Designing a nanobody against a gammaproteobacterial sensory transduction regulator

A tryptophan on a loop, with a glutamate right beside it, was the landmark of this site. It belonged to our target, a sensory transduction regulator from Gammaproteobacteria, or possibly one domain of that protein. Every structure and binding outcome here came from computation, and none was measured.

The target sequence: MDIKLQTNLEDPKLEFLNIEKYSDESGFGSTIHVISNGFTAMVLVTFEIGPMREFINQLKACNLRLAGSATLKPLWENWFIAFTINGTGQLAVNGKLHSAGQELSFNFMTDQTCLNTLIDNFETWQK

The starting nanobody: DVQLQASGGGSVQAGGSLRLSCVASQNLSIFAVLGWYRQVPGSQRERVALIGLTAIKYAGSVEGRFTISRDNAKNSIYLQMNNLKPEDSAVYYCRAAGLKVYWGQGTQVTVSS

In silico complex, binder last:
Amino acid sequence: MDIKLQTNLEDPKLEFLNIEKYSDESGFGSTIHVISNGFTAMVLVTFEIGPMREFINQLKACNLRLAGSATLKPLWENWFIAFTINGTGQLAVNGKLHSAGQELSFNFMTDQTCLNTLIDNFETWQK
Amino acid sequence: DVQLQASGGGSVQAGGSLRLSCVASQNLSIFAVLGWYRQVPGSQRERVALIGLTAIKYAGSVEGRFTISRDNAKNSIYLQMNNLKPEDSAVYYCRAAGLKVYWGQGTQVTVSS
Repeated sequence: MDIKLQTNLEDPKLEFLNIEKYSDESGFGSTIHVISNGFTAMVLVTFEIGPMREFINQLKACNLRLAGSATLKPLWENWFIAFTINGTGQLAVNGKLHSAGQELSFNFMTDQTCLNTLIDNFETWQK
Repeated sequence: DVQLQASGGGSVQAGGSLRLSCVASQNLSIFAVLGWYRQVPGSQRERVALIGLTAIKYAGSVEGRFTISRDNAKNSIYLQMNNLKPEDSAVYYCRAAGLKVYWGQGTQVTVSS
């Protein structure tokens, strides 16, 4: 199952590919695919149920207020993806990903209307 | 599919050491987090040690005594257990998590007074 940020562009792109709940119900596995200003990463990650629930709640709060930030961050690893609504109604996406001792820091801007679809996709997937 | 085979358990007196091994049937690069859990009969499995993308984490009760490590060439992870205590007695399970999660069959550790 894939969850995609709907930018309607090839760059920027942010996708949670093959997101799946573990059979032991401890968390989730996914491949994060990001394209940002010509840089590309495809990184395998795992994260816990608590961080996912908190991230979705933060996304909903941001979407309701049209302000604030939501961050997906695992409990003990240093990778993250953060979404921030700015004062002009744009959605800023920034993050840090790790693979094999290498690191990508990325950022891009998109339209805040991408949040509605993203929240709906995460909630539908959870059910 | 992936198989994990845990080994290296046994009986030891308090203060002794054991080294657990877990061999995967696939390259470890397909996993984001590898680790060891333990379980005493009648209790839930508890996390002992994790090795992830950037960090290693230990349960407070084993920190400073246990060391997790990995050898990618041998598709293996290890748990070096030093200064063992009777309360460390349990079945130890290795776990590998990537797109899916896999568990080893377990190896018994028994620490006598």

Residues were numbered sequentially along each chain, without an antibody numbering scheme. At the outset, the nanobody's CDR1 rested on the target strand running from Leu44 to Thr46. CDR2 met the landmark Trp76 and Glu77, along with His98, while CDR3 reached the target's Tyr22, Asp24 and Ser26. Each variant was built on the running best and compared with it.

1. With R95Y+G98D, predicted affinity fell sharply, and the model could not place the nanobody reliably. In CDR3, Arg95 had formed a salt bridge with the target's Asp24 and a hydrogen bond to Ser26, while the backbone of Gly98 had bonded to the target's Tyr22. Losing a positive charge and adding a negative one probably suited this acidic neighbourhood poorly, though the two effects could not be separated.

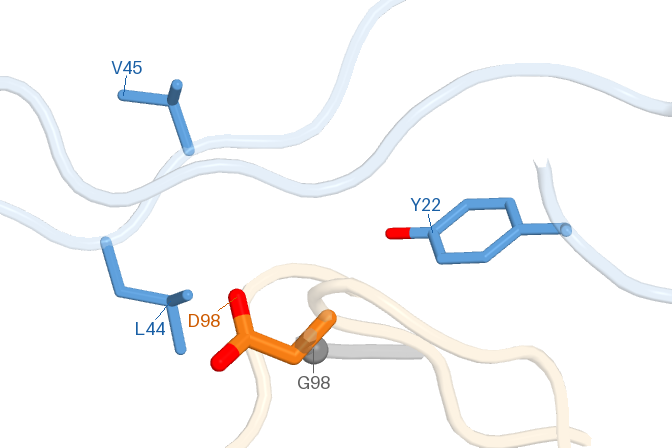
G98D laid onto the earlier design's pose near Tyr22, Leu44 and Val45, with the old side chain gray, the new one orange and target residues blue. Each close-up shows one of several predicted models, with close polar atoms joined by dashes; the discussion ignores those that don't recur across predictions.

2. The T54D variant was predicted to bind more weakly. Thr54 in CDR2 had made backbone and side-chain hydrogen bonds to the target's Glu77. Aspartate gave these up and bonded to the target's His98 instead, and CDR1 lost touch with Thr46. An acid so near Glu77 may have been costly with nothing to compensate for it.

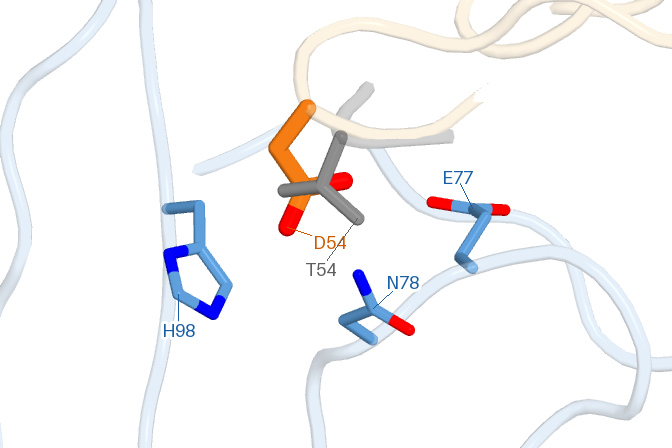
T54D beside the target's Glu77, Asn78 and His98.

3. A32K made predicted binding much weaker. Ala32 in CDR1 had nestled against the target's Leu44, Val45 and Thr46. Lysine found a hydrogen bond to the Leu44 backbone and reached Glu77, but it left Val45, and the nanobody's Leu53 came away from Glu77. The long side chain seemed to disturb a close fit.

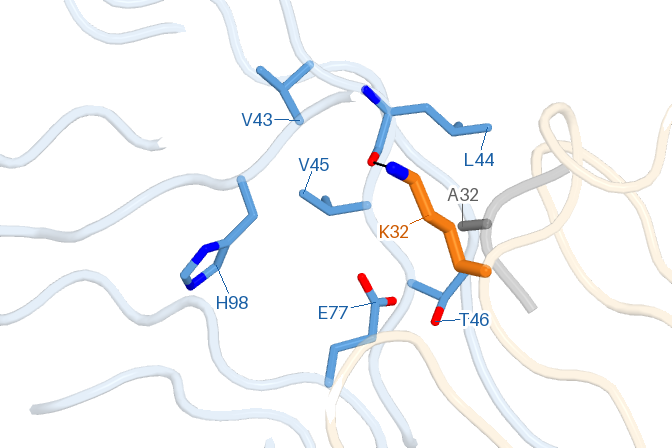
A32K with the target's Val43 to Thr46, Glu77 and His98.

4. Next door, V33R sent predicted affinity steeply down and left the binding arrangement uncertain. Val33 had sat against the target's Thr46 and Trp76. Arginine might have looked attractive on an acidic surface, but it was probably too long for that space.

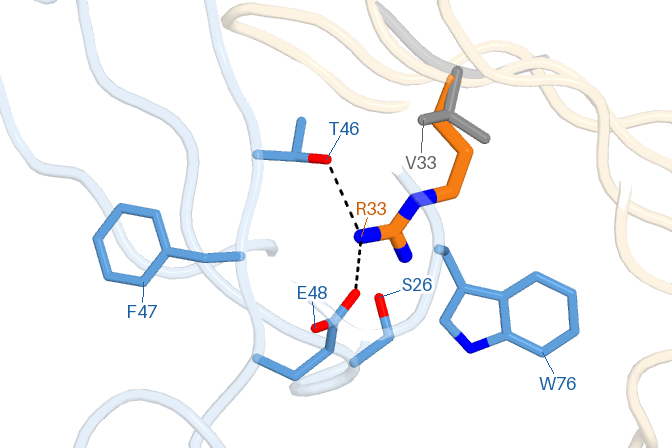
V33R among the target's Ser26, Thr46, Glu48 and Trp76.

5. A55N+V101A was predicted to bind far more weakly, with no dependable model of the complex. Ala55 in CDR2 had touched the target's Trp76, and Val101 in CDR3 had leaned on its Tyr22 and Asp24. One mutation put a polar group by an aromatic ring and the other trimmed a nonpolar contact, so either could have been responsible.

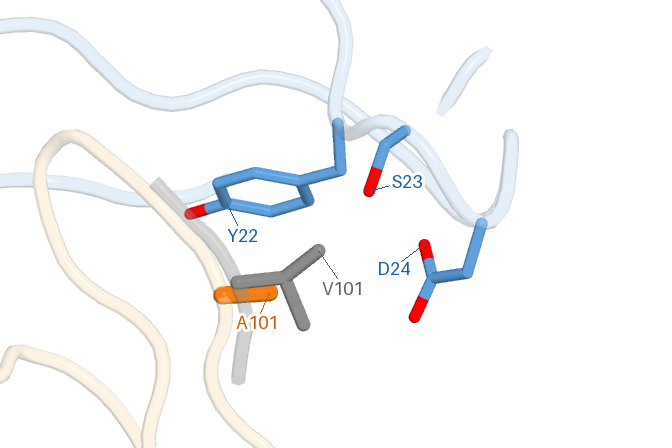
V101A near the target's Tyr22, Ser23 and Asp24.

6. For L53V+T54E+R95F, predicted affinity fell a long way, and no clear pose emerged. The nanobody's Leu53 and Thr54 had both hydrogen-bonded to the target's Glu77, and Arg95 had paired with its Asp24. The variant brought a negative charge toward one acid while removing the positive partner of another, a plausible reason for the loss.

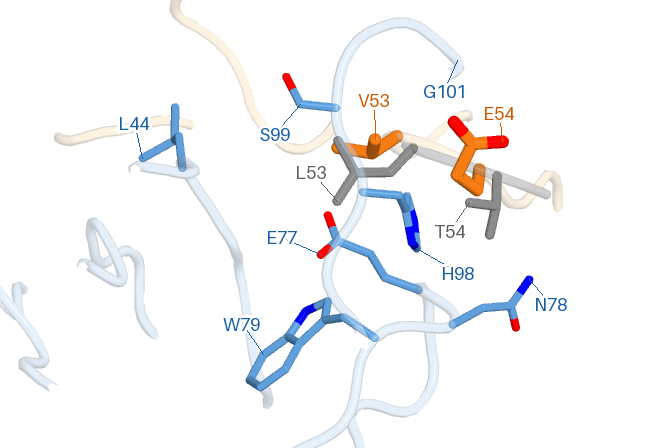
L53V+T54E near the target's Glu77, Asn78 and His98.

7. Predicted binding was weaker with L53R+A55V+L99H. In CDR2, Arg53 traded the target's Glu77 for a hydrogen bond to its Leu44 backbone, and Val55 moved from Trp76 to Glu77 and Asn78. In CDR3, the new His99 kept leucine's contacts with the target's Ser30 and Leu44 and added bonds to Thr31 and the Asn18 backbone. These gains apparently did not repay the losses, which included CDR1's hold on Thr46.

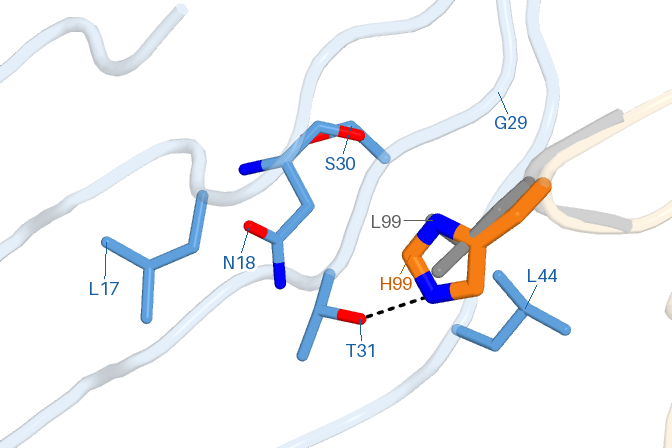
L99H with the target's Asn18, Ser30, Thr31 and Leu44.

8. A32T+I56K+L99V brought a large fall in predicted affinity, and the nanobody's placement became doubtful. Ala32 and Leu99 had both rested on the target's Leu44, whereas Ile56 in CDR2 had only grazed Trp76. Branching close to the backbone at positions 32 and 99 may have spoiled the fit along the strand, although the lysine could also have contributed.

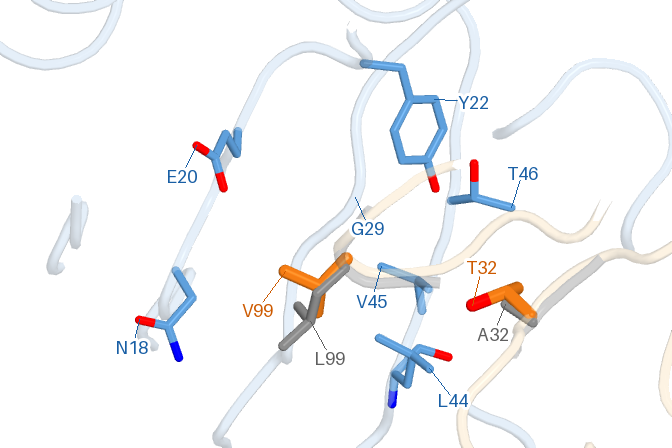
A32T+L99V laid onto the earlier design's pose, near the target's Tyr22, Leu44, Val45 and Thr46.

9. With F31L+L50F+I51Y, predicted binding was essentially unchanged. Position 31 in CDR1 still only brushed the target's Leu44. In CDR2, Phe50 kept leucine's contact with Trp76 and extended to Glu77, while Tyr51 made no lasting contact. The nanobody's Thr54 gained the target's Asn78 and Trp79, but Ala32 lost Thr46. Extra aromatic bulk seemed tolerated here without being rewarded, and the starting design remained the running best.

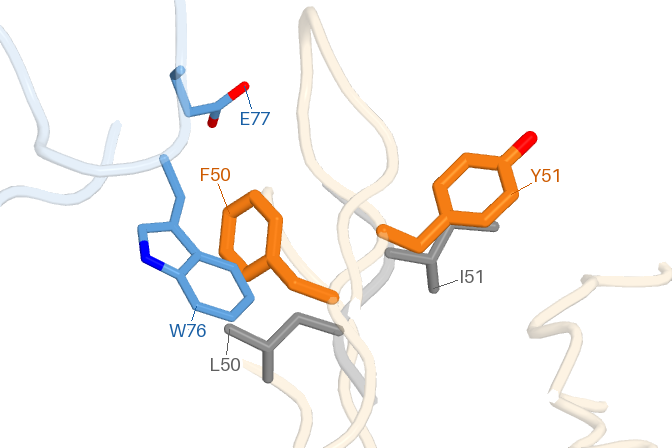
L50F+I51Y by the target's Trp76 and Glu77.

10. On its own, L99W was predicted to bind much more weakly, and the model settled on no convincing complex. The nanobody's Leu99 had lain against the target's Ser30 and Leu44. Tryptophan preserved the hydrophobic character, so its size and rigid shape were the likelier problem.

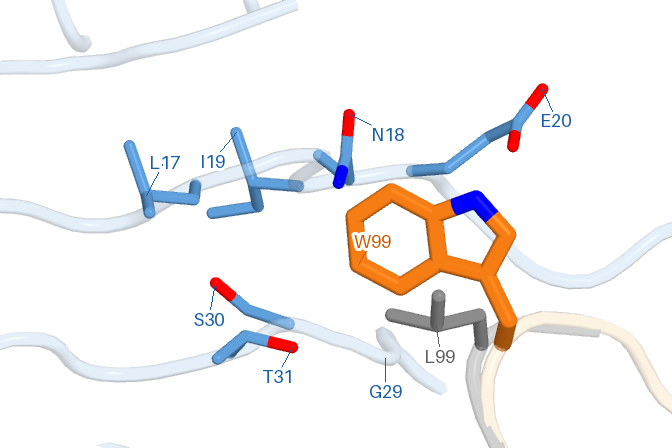
L99W laid onto the earlier design's pose, beside the target's Leu17 to Glu20 and Gly29 to Thr31.

11. Predicted affinity dropped heavily for L53T+V101P, again without a trustworthy pose. Leu53 in CDR2 had touched the target's Glu77 and bonded to it through the backbone, and Val101 in CDR3 had covered Tyr22 and Asp24. Proline restricts backbone shape and may have distorted CDR3, but the threonine could not be ruled out.

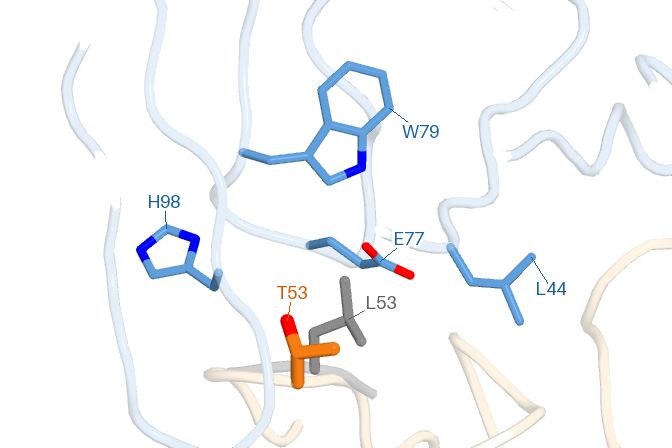
L53T near the target's Leu44, Glu77, Trp79 and His98.

12. A32T+G52L+G98A gave far weaker predicted binding and an unresolved interface. All three mutations enlarged small residues of the nanobody: Ala32 on the target's Leu44 strand, Gly52 at the fringe of Trp76 and Glu77, and Gly98 at Tyr22. Glycine permits close approach and unusual backbone angles, so crowding and loop strain were both possible explanations.

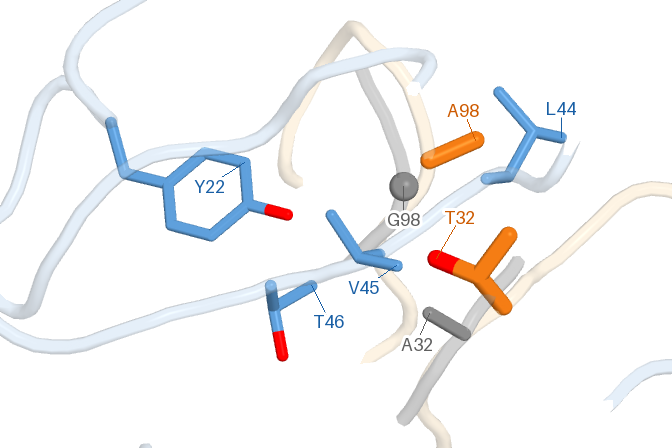
A32T+G98A with the target's Tyr22, Leu44, Val45 and Thr46.

13. The A32H+L99Y+V101T variant was also predicted to bind far more weakly, and its position on the target was unclear. Rings replaced the nanobody's Ala32 and Leu99, both neighbours of the target's Leu44, and a hydroxyl arrived where Val101 had met Tyr22. The result fitted the earlier hints of limited room along the strand, without isolating a cause.

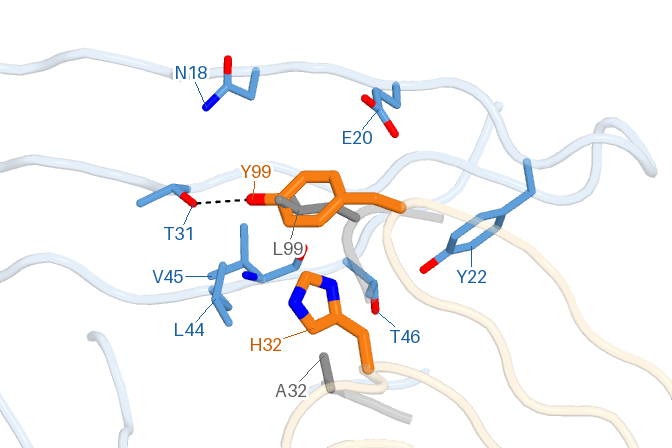
A32H+L99Y near the target's Tyr22, Thr31, Leu44 and Thr46.

14. With F31W+L99R, predicted affinity fell greatly and the complex could not be modelled with confidence. Phe31 in CDR1 had been marginal to the target's Leu44, while Leu99 in CDR3 had pressed on it directly. A charge against that nonpolar side chain may have been unwelcome, as may a larger ring nearby.

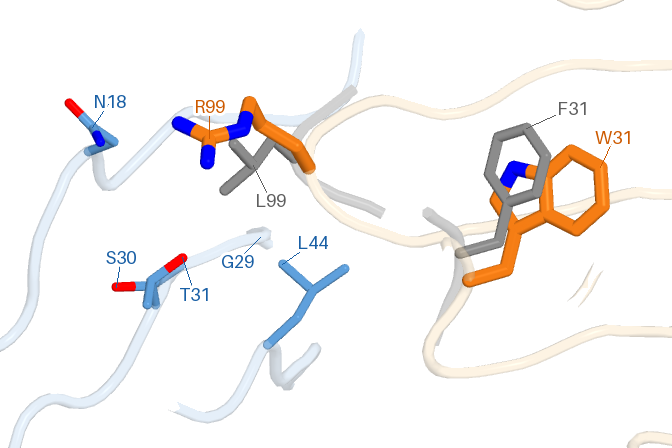
F31W+L99R around the target's Asn18, Ser30, Thr31 and Leu44.

15. I51L was predicted to bind more tightly, and it became the running best. Like isoleucine, the leucine at this CDR2 position only skimmed the target's Trp76. Nearby, the nanobody's Thr54 gained contact with Asn78, and Leu53 eased off Glu77 while keeping its backbone bond. Direct contacts did not explain the gain, though moving the side chain's branch point may have let the loop settle differently.

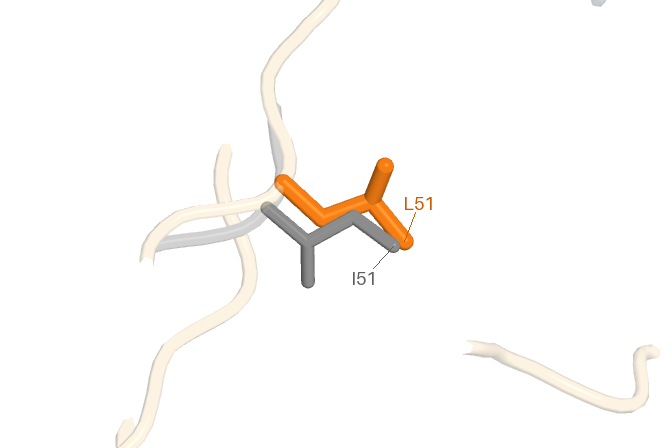
I51L, with no target residue close enough to be drawn.

16. Predicted affinity rose with L53D+T54D, and both mutations were carried forward. Leu53 had touched the target's Val45 and bonded to Glu77. Asp53 instead lay against the target's His98 and Ser99 and hydrogen-bonded to the backbone of its Ser99, Ala100 and Gly101. A carboxylate is well suited to a run of backbone NH groups like this. Asp54 bonded to the target's Asn78 and His98, but exchanged threonine's bonds to Glu77 for a close like charge. Since T54D alone had lowered predicted affinity, Asp53 plausibly supplied the compensation, although it was never tried alone and Leu51 was now present too.

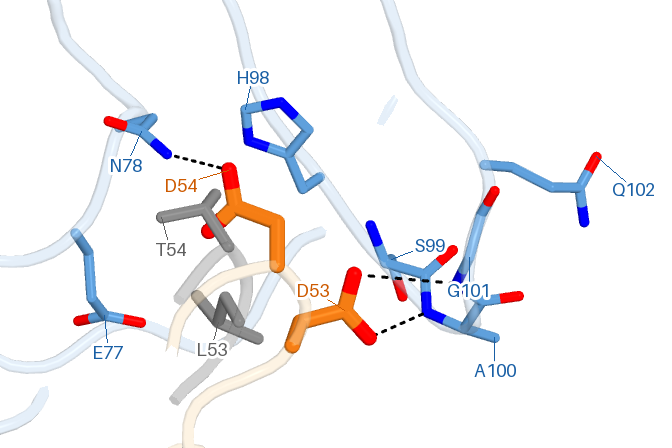
L53D+T54D with the target's Glu77, Asn78 and His98 to Gln102.

17. V33N+L50S+Y58H made predicted binding stronger and became the new running best. Asn33 in CDR1 kept valine's contact with the target's Thr46 and exchanged Trp76 for a hydrogen bond to Glu77. Ser50 in CDR2 stayed against Trp76 and added a bond to its backbone, while His58 just reached that residue. Framework Arg47 also came onto Trp76, and the nanobody's Lys57 engaged Glu77 and Asn78. Compact polar side chains seemed to suit this loop, though no single mutation could take the credit. The gain came even as Arg95 lost its salt bridge to the target's Asp24, Ala55 left Trp76, and Asp54 lost its bond to Asn78.

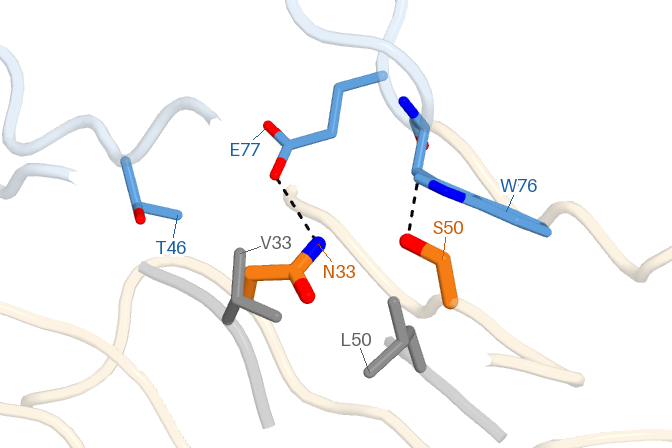
V33N+L50S beside the target's Thr46, Trp76 and Glu77.

18. D53Q+D54Y+G98Y was predicted to bind much more weakly, with no credible placement. Glutamine removed the carboxylate that had held the backbone of the target's Ser99 and Ala100, and tyrosine replaced Asp54 against its His98. Another tyrosine took the place of the CDR3 glycine bonded to the target's Tyr22. Any of these could have upset the fit.

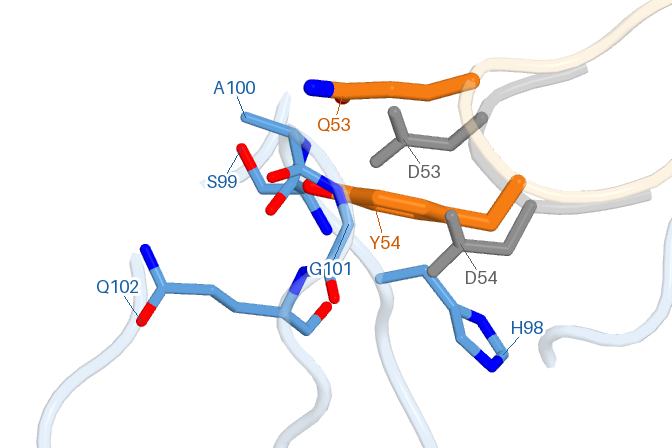
D53Q+D54Y laid onto the earlier design's pose, by the target's His98 to Gln102.

19. For R95G+A97L, predicted affinity fell sharply. Gly95 made no stable contact where arginine had bonded to the target's Ser26, and Leu97 kept Tyr22 but lost alanine's contact with Thr46. Elsewhere, the nanobody's Asn33 left Thr46, Asp53 left His98 and Lys57 left Glu77. Despite some new contacts around CDR3, the change in that loop seemed to loosen the other two.

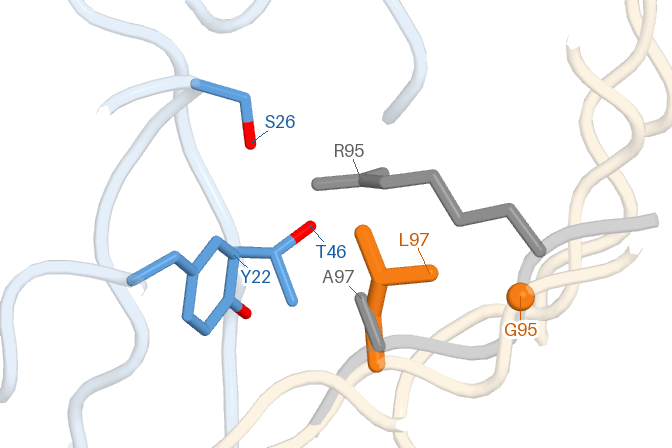
R95G+A97L near the target's Tyr22, Ser26 and Thr46.

The best design overall was variant 17, carrying V33N+L50S+I51L+L53D+T54D+Y58H. It was predicted to bind far more tightly than the starting nanobody, and its interface was modelled with confidence.

Its sequence: DVQLQASGGGSVQAGGSLRLSCVASQNLSIFANLGWYRQVPGSQRERVASLGDDAIKHAGSVEGRFTISRDNAKNSIYLQMNNLKPEDSAVYYCRAAGLKVYWGQGTQVTVSS

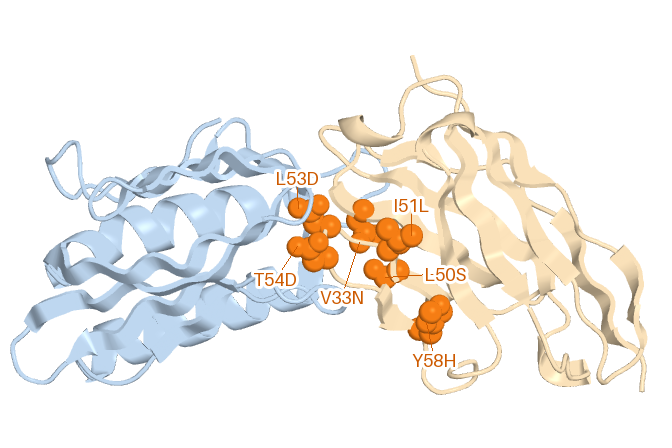
The whole final complex, with the target pale blue, the nanobody pale orange and the side chains that differ from the start as orange spheres.

So what did this target want from a binder? Around its Trp76 and Glu77, the predictions favored compact hydrogen-bonding side chains, Asn33 and Ser50, with the long arms of Arg47 and Lys57 lying against the tryptophan. Leucine was preferred to isoleucine at position 51, just off the interface. At the target's His98 to Ala100, they favored Asp53 as an acceptor for the backbone, with Asp54 alongside.

On the target's Leu44 strand, the predictions favored a small residue at nanobody position 32 and a medium nonpolar one, leucine, at 99. Toward the target's Tyr22, they favored keeping Ala97, Gly98 and Val101, with Arg95 donating a hydrogen bond to Ser26 and framework Trp103 donating one to Asp24. Every variant that altered the CDR3 contacts had weaker predicted binding, though most carried several mutations.

The clearest things to avoid, each predicted to weaken binding on its own, were long charged side chains at positions 32 and 33, tryptophan at 99, and an aspartate at 54 without accompanying changes in CDR2.